Interviewer: The target is the bacterial toxin 35 domain-containing protein from Staphylococcus aureus.

Its sequence is: MQLKHMKKATQTAIKTKSFGKVLPSVANLGVNKRKHILASKHNWNKVTKNNWKDVSKVMSHVMRYGKQSRYKKSAYQKTLVMSGRTVVITYTRKNGNIYISNGWVK

The starting minibinder is: SKEVAEIEAKIAEIEYLLNGVKSGKLDPEYTLDKVYWRIMAAQDYLDNKKFTPEEKAYYEQKLQELDEQLKPLYAEQNKRQAAQQQQQ

This is the structural model for those sequences.
């Protein structure tokens, strides 16, 4: 099962703060969406510093490595365990494009 | 059908890119996000075009297998990037 290898890659990324480049679908989020995602109720401080530079790199990591499943209605989610916590990114897809809706740490 | 020919072509493109990275012919820094995007686009095509339930299940599994091939390649690239940053 590849999950064990992904867990080690995620642990390394956290330890070294080397998450790779921010994906366009995350980088292009507007100010209001960024504020919503960064709200303290979303618990980003459990896995990284709660600022957009750091959170956007974590979000991109979760989009690259996370497990895709259906979310409510026509939305999708990607989930990944980081630092013992599950990170969730929700999004929709249209015409091959990804539209991030939200993100949080369980 | 036209849809089957198109999804097969999309899968062949993804396989080409993955094989190029695995063989060292393509640079993972510039290629892996293309694979990521192309898998998502192929999944979107599969969801939005007319396929039989059997075809959809078959191609969903093929795309999932390609996504599973992508993740170890990302992990190796992330390890290289982490080592490079520590040296700088």
């Amino acid at each position: 099962m590849q999950l064990k290898h992904m867990k080690k890659a995620t642990q390394t990324a956290i330890k070294t703060k080397s998450f790779g480049k921010v994906l366009p679908s995350v980088a292009n989020l507007g100010v209001n969406k960024r504020k919503h995602i960064l709200a303290s109720k979303h618990n980003w401080n459990k896995v990284t510093k709660n600022n957009w530079k750091d959170v956007s790199k974590v979000m991109s990591h979760v989009m690259r490595y996370g497990k895709q499943s259906r979310y409510k209605k026509s939305a999708y989610q990607k989930t990944l365990v980081m630092s013992g916590r599950t990170v969730v990114i929700t999004y929709t897809r249209k015409n091959g494009n990804i539209y991030i809706s939200n993100g949080w740490v369980k | 059908s036209k849809e089957v020919a198109e999804i097969e072509a999309k899968i062949a493109e993804i396989e080409y890119l993955l094989n190029g990275v695995k063989s060292g012919k393509l640079d993972p820094e510039y290629t892996l996000d293309k694979v990521y995007w192309r898998i998502m686009a192929a999944q979107d095509y599969l969801d939005n075009k007319k396929f039989t339930p059997e075809e959809k299940a078959y191609y969903e599994q093929k795309l999932q297998e390609l996504d599973e091939q992508l993740k170890p390649l990302y992990a190796e690239q992330n390890k290289r990037q982490a080592a490079q940053q520590q040296q700088q």

All structures and binding effects discussed here are computed, not measured.

The first design changes binder Ile7 to Met, Trp37 to Tyr and Asn78 to His. Ile7 has no steady target contact, while Trp37 and Asn78 hydrogen-bond to the target backbone at Gly96 and Ala9, respectively. Does this enhance binding?

Designer: Yes, predicted binding improves greatly, and this becomes the parent sequence. Tyr37 lies against target Leu23, Pro24, Ser25 and Ile98, hydrogen-bonding to Ser25's side chain and backbone. His78 meets target Ala13, and Met7 stays uninvolved. Tyrosine's combination of ring and hydroxyl plausibly helps, but no substitution is isolated.

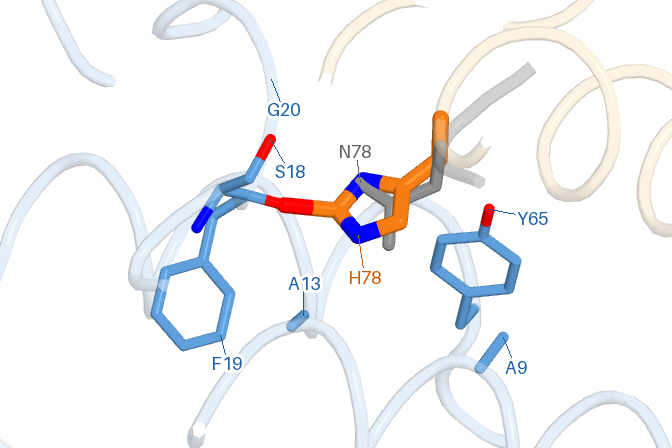
Binder Asn78 to His is shown with the old side chain gray, the new one orange, and target residues including Ala9, Ala13 and Tyr65 blue. Dashes in these pictures mark polar contacts in a single prediction; the text follows the consensus of the predictions, so the two can differ.

Interviewer: Binder Lys56 now makes no lasting target contact. What is the expected outcome of Lys56 to Gln?

Designer: Predicted binding is comparable to that of the parent sequence, which stays. Gln56 finds no partner either.

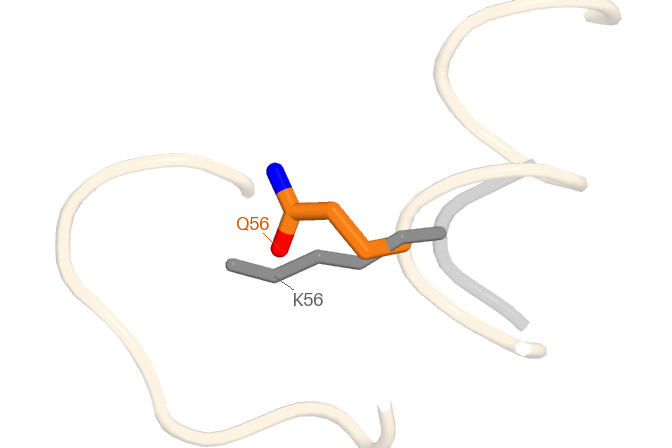
Binder Lys56 to Gln is shown with no target residue nearby.

Interviewer: Binder Tyr36 rests against target Leu23, Met63, Arg64 and Ile98, while binder Lys62 lies outside the interface. Would Tyr36 to Phe with Lys62 to Arg bind less well?

Designer: No, it is predicted to bind better, and both are carried forward. Phe36 keeps the same neighbours, and Arg62 remains outside. This largely hydrophobic patch may prefer a ring without a hydroxyl, though either substitution could be responsible.

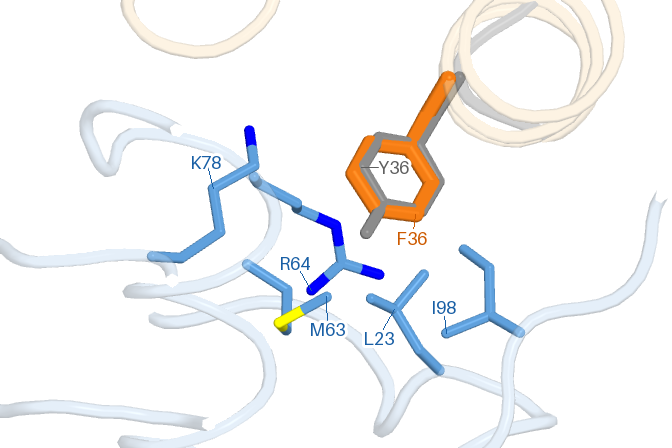
Binder Tyr36 to Phe appears beside target Leu23, Met63, Arg64 and Ile98.

Interviewer: In the binder's third helix, Tyr74 leans on target Arg64 and Tyr65, with a backbone hydrogen bond to the latter. Is Tyr74 to Arg a poorer binder?

Designer: Yes, a far poorer one in the predictions. Arg74 still touches both, but brings positive charge close to target Arg64, so repulsion is a likely cause. The backbone bonds from binder positions 74 and 75 to target Tyr65 also disappear.

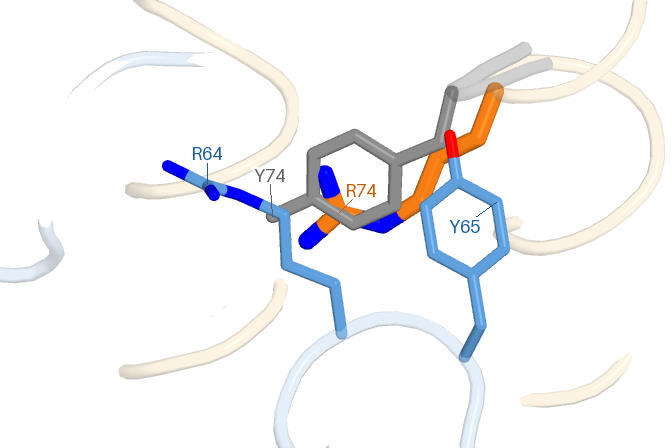
Binder Tyr74 to Arg appears with target Arg64 and Tyr65.

Interviewer: Tyr30, in the binder's second helix, has no steady target contact. Does Tyr30 to Lys enhance binding?

Designer: No, computed binding is essentially unaltered. Lysine doesn't engage the target either, and Tyr30 stays.

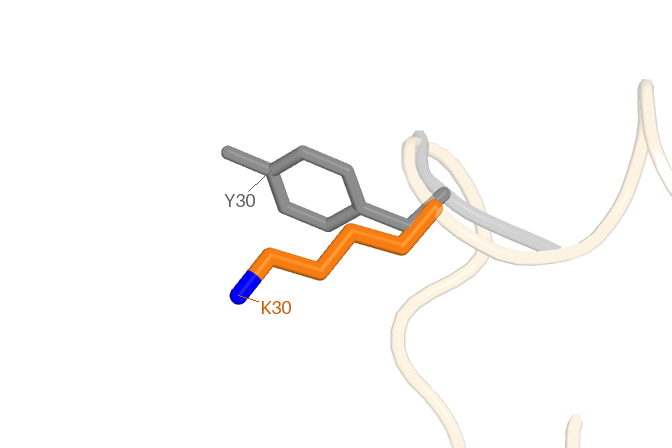
Binder Tyr30 to Lys is shown with no target residue in range.

Interviewer: On that same helix, Met40 sits against target Tyr91 and Ile98. What do you expect from Met40 to Tyr?

Designer: Binding is expected to be much impaired. Tyr40 adds contact with target Lys78 and Arg93, hydrogen-bonding to Lys78, but binder Asp47 loses its salt bridge to target Arg70. A rigid ring may fit less easily than flexible methionine.

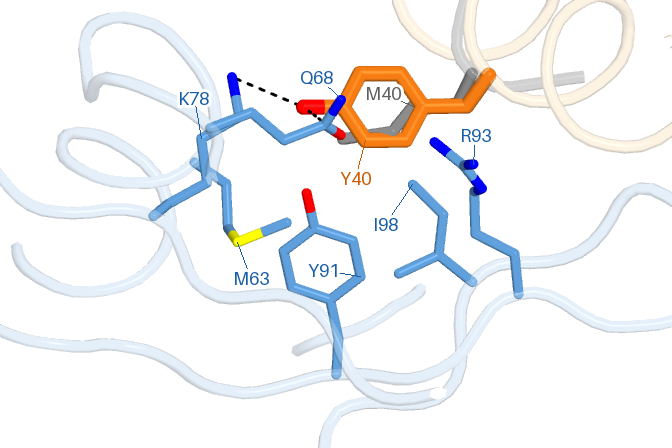
Binder Met40 to Tyr appears among target Lys78, Tyr91, Arg93 and Ile98.

Interviewer: Binder Gln43 hydrogen-bonds to target Gln68 and Arg93. Binder Asp47 pairs with target Arg70 and Arg93 and hydrogen-bonds to Tyr76, while binder Ala82 grazes target Ser18. Would Gln43 to Asn, Asp47 to Glu and Ala82 to Leu together bind less well?

Designer: Yes, less well, as modelled. Asn43 scarcely reaches target Arg93, and Glu47 keeps Tyr76 and Arg93 but loses Arg70. Leu82 does settle against target Ser18. The polar network probably depends on side-chain length as well as chemistry.

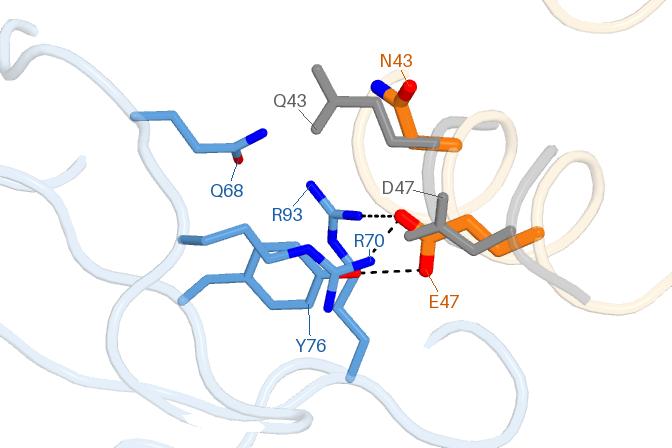
Binder Asp47 to Glu and Gln43 to Asn appear with target Gln68, Arg70, Tyr76 and Arg93.

Interviewer: The parent sequence keeps those Gln43 bonds, and its Lys71 lies against target Tyr65. Is Gln43 to Leu with Lys71 to Glu a poorer binder?

Designer: Yes, it is predicted to be much poorer. Leu43 touches target Arg93, but its side chain cannot hydrogen-bond, and Glu71 has no steady contact. Either loss could contribute.

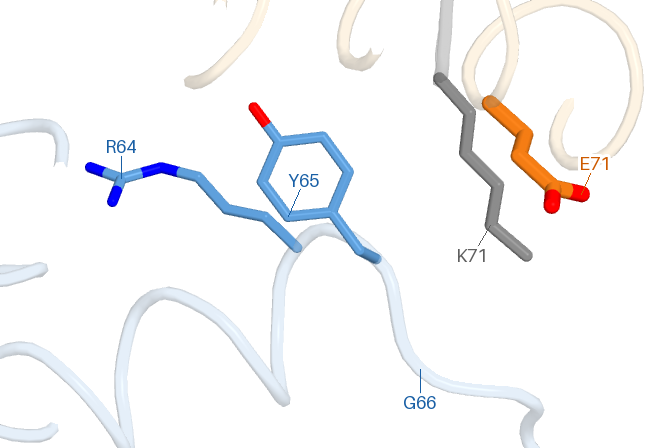
Binder Lys71 to Glu appears near target Arg64, Tyr65 and Gly66.

Interviewer: Does binder Gln43 to His alone, replacing the amide that bonds to target Gln68 and Arg93, enhance binding?

Designer: No, it reduces predicted binding. His43 rests against Arg93 without either hydrogen bond, and binder Asp47 loses target Arg70. The ring presumably cannot place its polar atoms where glutamine does.

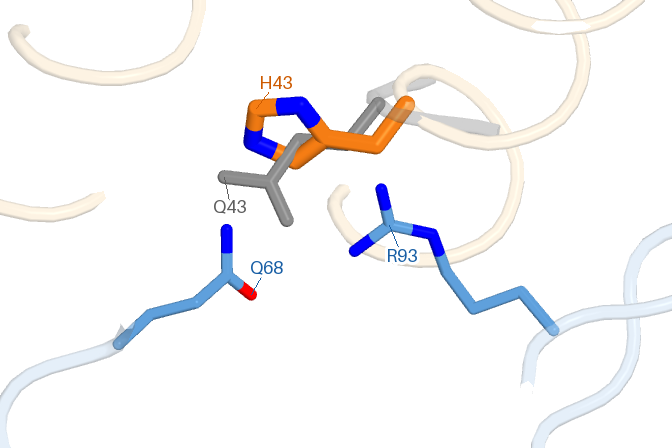
Binder Gln43 to His appears beside target Gln68 and Arg93.

Interviewer: Back at binder Met40, beside target Tyr91 and Ile98, what is expected of Met40 to Trp?

Designer: Binding is predicted to be severely impaired. Trp40 also reaches target Gln68 and Arg93, but binder Gln43 loses its bond to Gln68, and binder Ala41 and Asp44 lose packing. As with tyrosine, a bulky ring seems to gain contacts at its neighbours' expense.

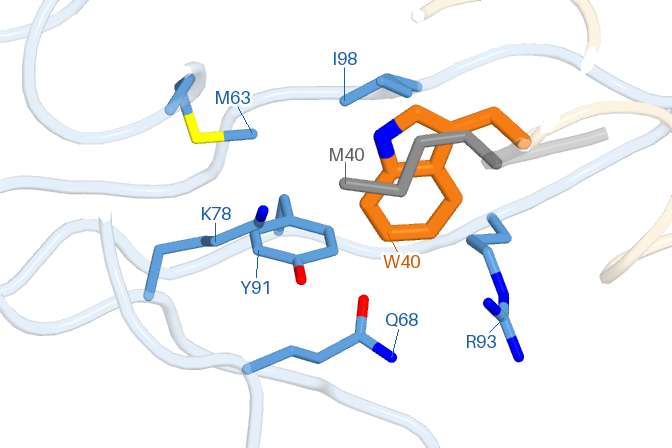
Binder Met40 to Trp appears among target Gln68, Tyr91, Arg93 and Ile98.

Interviewer: Gln77, in the binder's third helix, has no lasting target contact. Would Gln77 to Leu bind less well?

Designer: No, it is modelled to bind better and joins the parent sequence. Leu77 has no steady contact either, though binder Lys71, Pro72 and Gln85 gain contacts with target Met6, Gln2 and Ser18, respectively. The effect may be indirect, perhaps through a steadier helix.

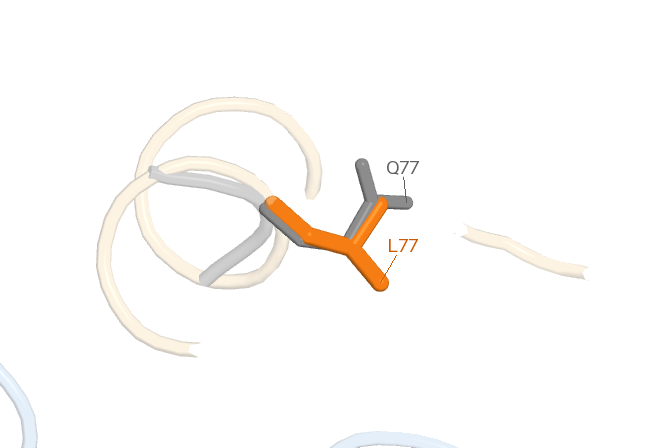
Binder Gln77 to Leu is shown with the old binder laid onto the new pose and no target residue nearby.

Interviewer: Binder Gln81 only brushes target Ser18 and Gly20. Is Gln81 to His a poorer binder?

Designer: No, it is predicted to be equivalent, and Gln81 stays. His81 just skims Ser18, so little seems at stake.

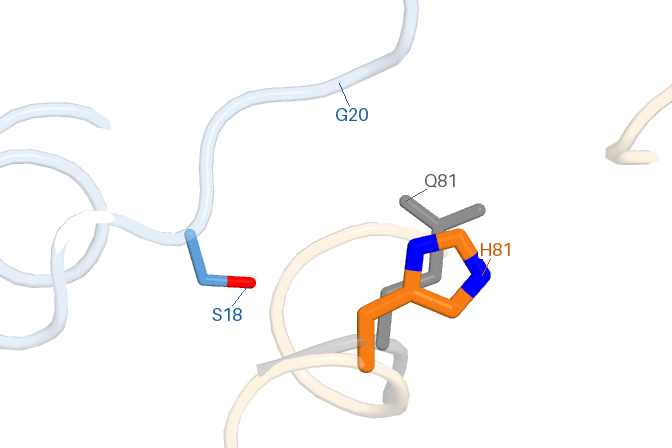
Binder Gln81 to His appears near target Ser18 and Gly20.

Interviewer: Binder Glu68 makes a backbone hydrogen bond to target Gln2. Binder Lys71 now touches target Met6 and Tyr65 and bonds to the backbone of Tyr65 and Gly66. Does Glu68 to Ala with Lys71 to Val enhance binding?

Designer: No, computed binding is about the same, so neither is kept. Ala68 grazes target Gln2, and Val71 nestles against Gln2 and Tyr65. That packing may offset the lost hydrogen bonds.

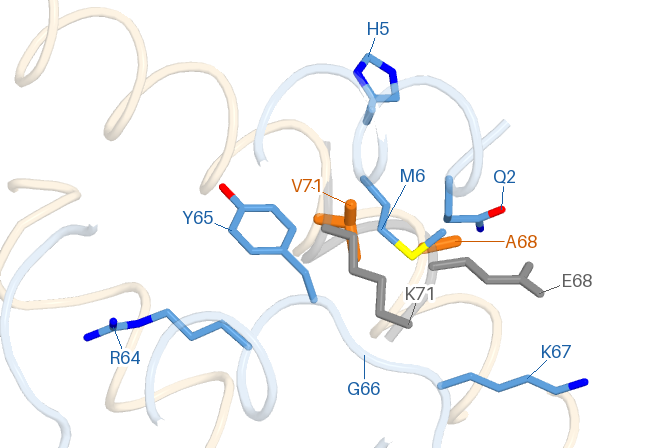
Binder Lys71 to Val and Glu68 to Ala appear with target Gln2, His5, Met6, Tyr65 and Gly66.

Interviewer: Binder Tyr37 covers target Leu23 through Ser25 and Ile98, and binder Ala41 sits against target Gly96. What is the outlook for Tyr37 to Trp with Ala41 to Ser?

Designer: Predicted binding is greatly impaired relative to the parent sequence. Both new residues merely brush Gly96, and the hydrogen bonds to Ser25 vanish. That fits an anchoring role for tyrosine, although Ser41 may share the blame.

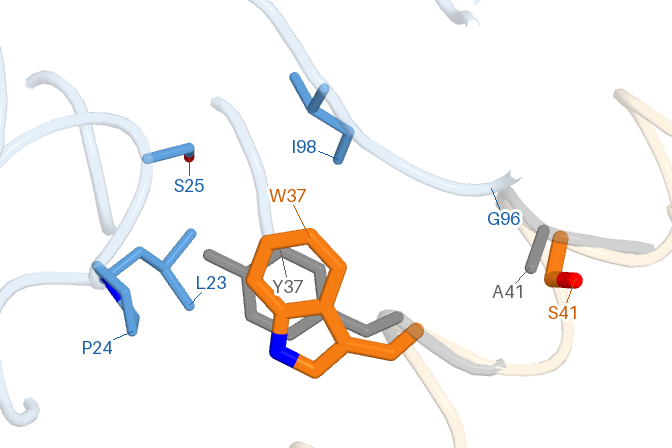
Binder Tyr37 to Trp and Ala41 to Ser appear with target Leu23, Pro24, Ser25, Gly96 and Ile98.

Interviewer: Binder Tyr37 holds that same patch, and binder His78 now touches and hydrogen-bonds to target Tyr65. Would Tyr37 to Val with His78 to Asn bind less well?

Designer: Yes, far less well, by prediction. Val37 has no steady contact, and Asn78 makes only glancing ones, including with Tyr65. Both may be too short, but their effects aren't separated.

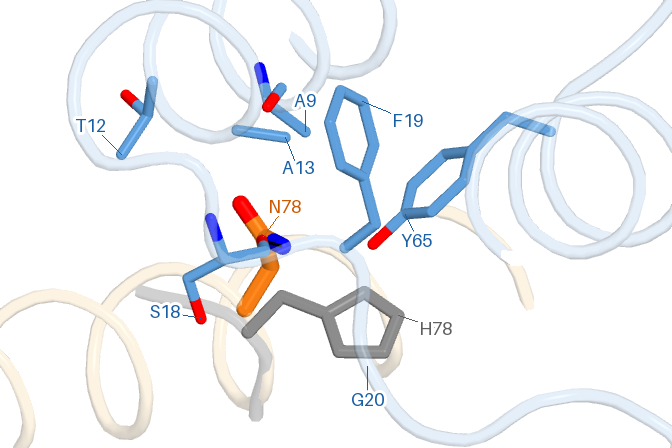
Binder His78 to Asn appears near target Ala9, Thr12, Ala13, Ser18 and Tyr65.

Interviewer: Binder Asp44 touches target Arg93 and Gly96 and bonds to the loop backbone at Asn95 and Gly96. Binder Ala41 also meets Gly96, and binder Lys71 holds target Met6, Tyr65 and Gly66. Do Ala41 to Phe, Asp44 to Ser and Lys71 to Arg make a poorer binder?

Designer: Yes, a much poorer one, as computed. Phe41 and Ser44 both reach target Asn97, and the loop's hydrogen bonds shift. Arg71 keeps its bonds to the target backbone but loses packing and nears target Lys78. Charge repulsion or a poorer loop fit could be responsible.

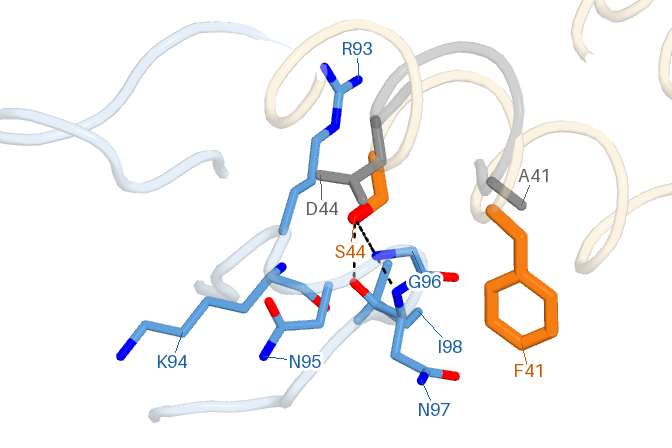
Binder Asp44 to Ser and Ala41 to Phe appear beside target Arg93 through Ile98.

Interviewer: With binder Tyr37 bonded to target Ser25 and binder Asp44 gripping that loop, does Tyr37 to Gln with Asp44 to Asn enhance binding?

Designer: No, predicted binding falls sharply. Gln37 hardly reaches target Ile98, and Asn44 bonds to the target backbone at Lys94 instead of Asn95 and Gly96. Losing the ring, the carboxylate or both may explain it.

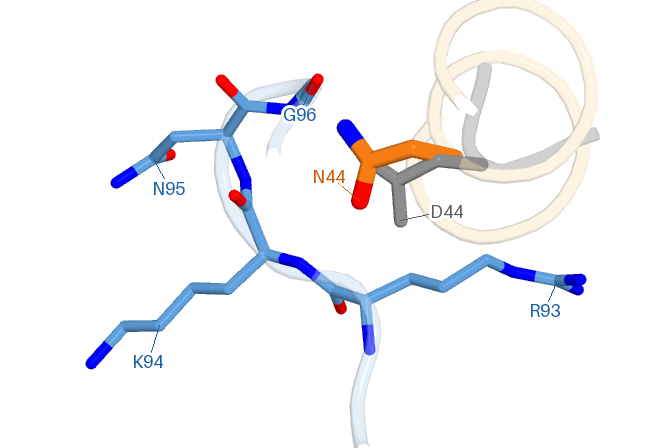
Binder Asp44 to Asn appears with target Arg93, Lys94, Asn95 and Gly96.

Interviewer: Which design is best overall?

Designer: The one carrying Ile7 to Met, Tyr36 to Phe, Trp37 to Tyr, Lys62 to Arg, Gln77 to Leu and Asn78 to His. It is predicted to bind far better than the start, with a confidently modelled interface.

Its sequence is: SKEVAEMEAKIAEIEYLLNGVKSGKLDPEYTLDKVFYRIMAAQDYLDNKKFTPEEKAYYEQRLQELDEQLKPLYAELHKRQAAQQQQQ

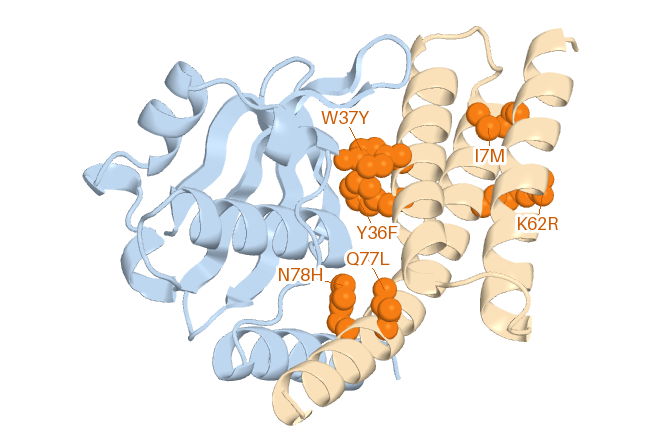
The whole final complex shows the target in pale blue and the binder in pale orange, with side chains that differ from the start as orange spheres.

Interviewer: What does this target want from a binder?

Designer: On the binder's second helix, the predictions favor Phe36 and flexible Met40 against the hydrophobic surface around target Ile98, with Tyr37 reaching target Ser25. Every design giving up Tyr37 is predicted to fare far worse, though each carries another substitution. The predictions also favor polar groups of matching length: Gln43 for target Gln68 and Arg93, Asp47 for target Arg70 and Arg93, and Asp44 beside small Ala41 at the target's Gly96 loop.

On the third helix, they favor Tyr74 and His78 around target Tyr65, lysine or possibly valine at 71, and leucine at 77. They disfavor bulky rings at binder position 40, positive charge beside target Arg64, and new contacts that come at the cost of the existing polar network.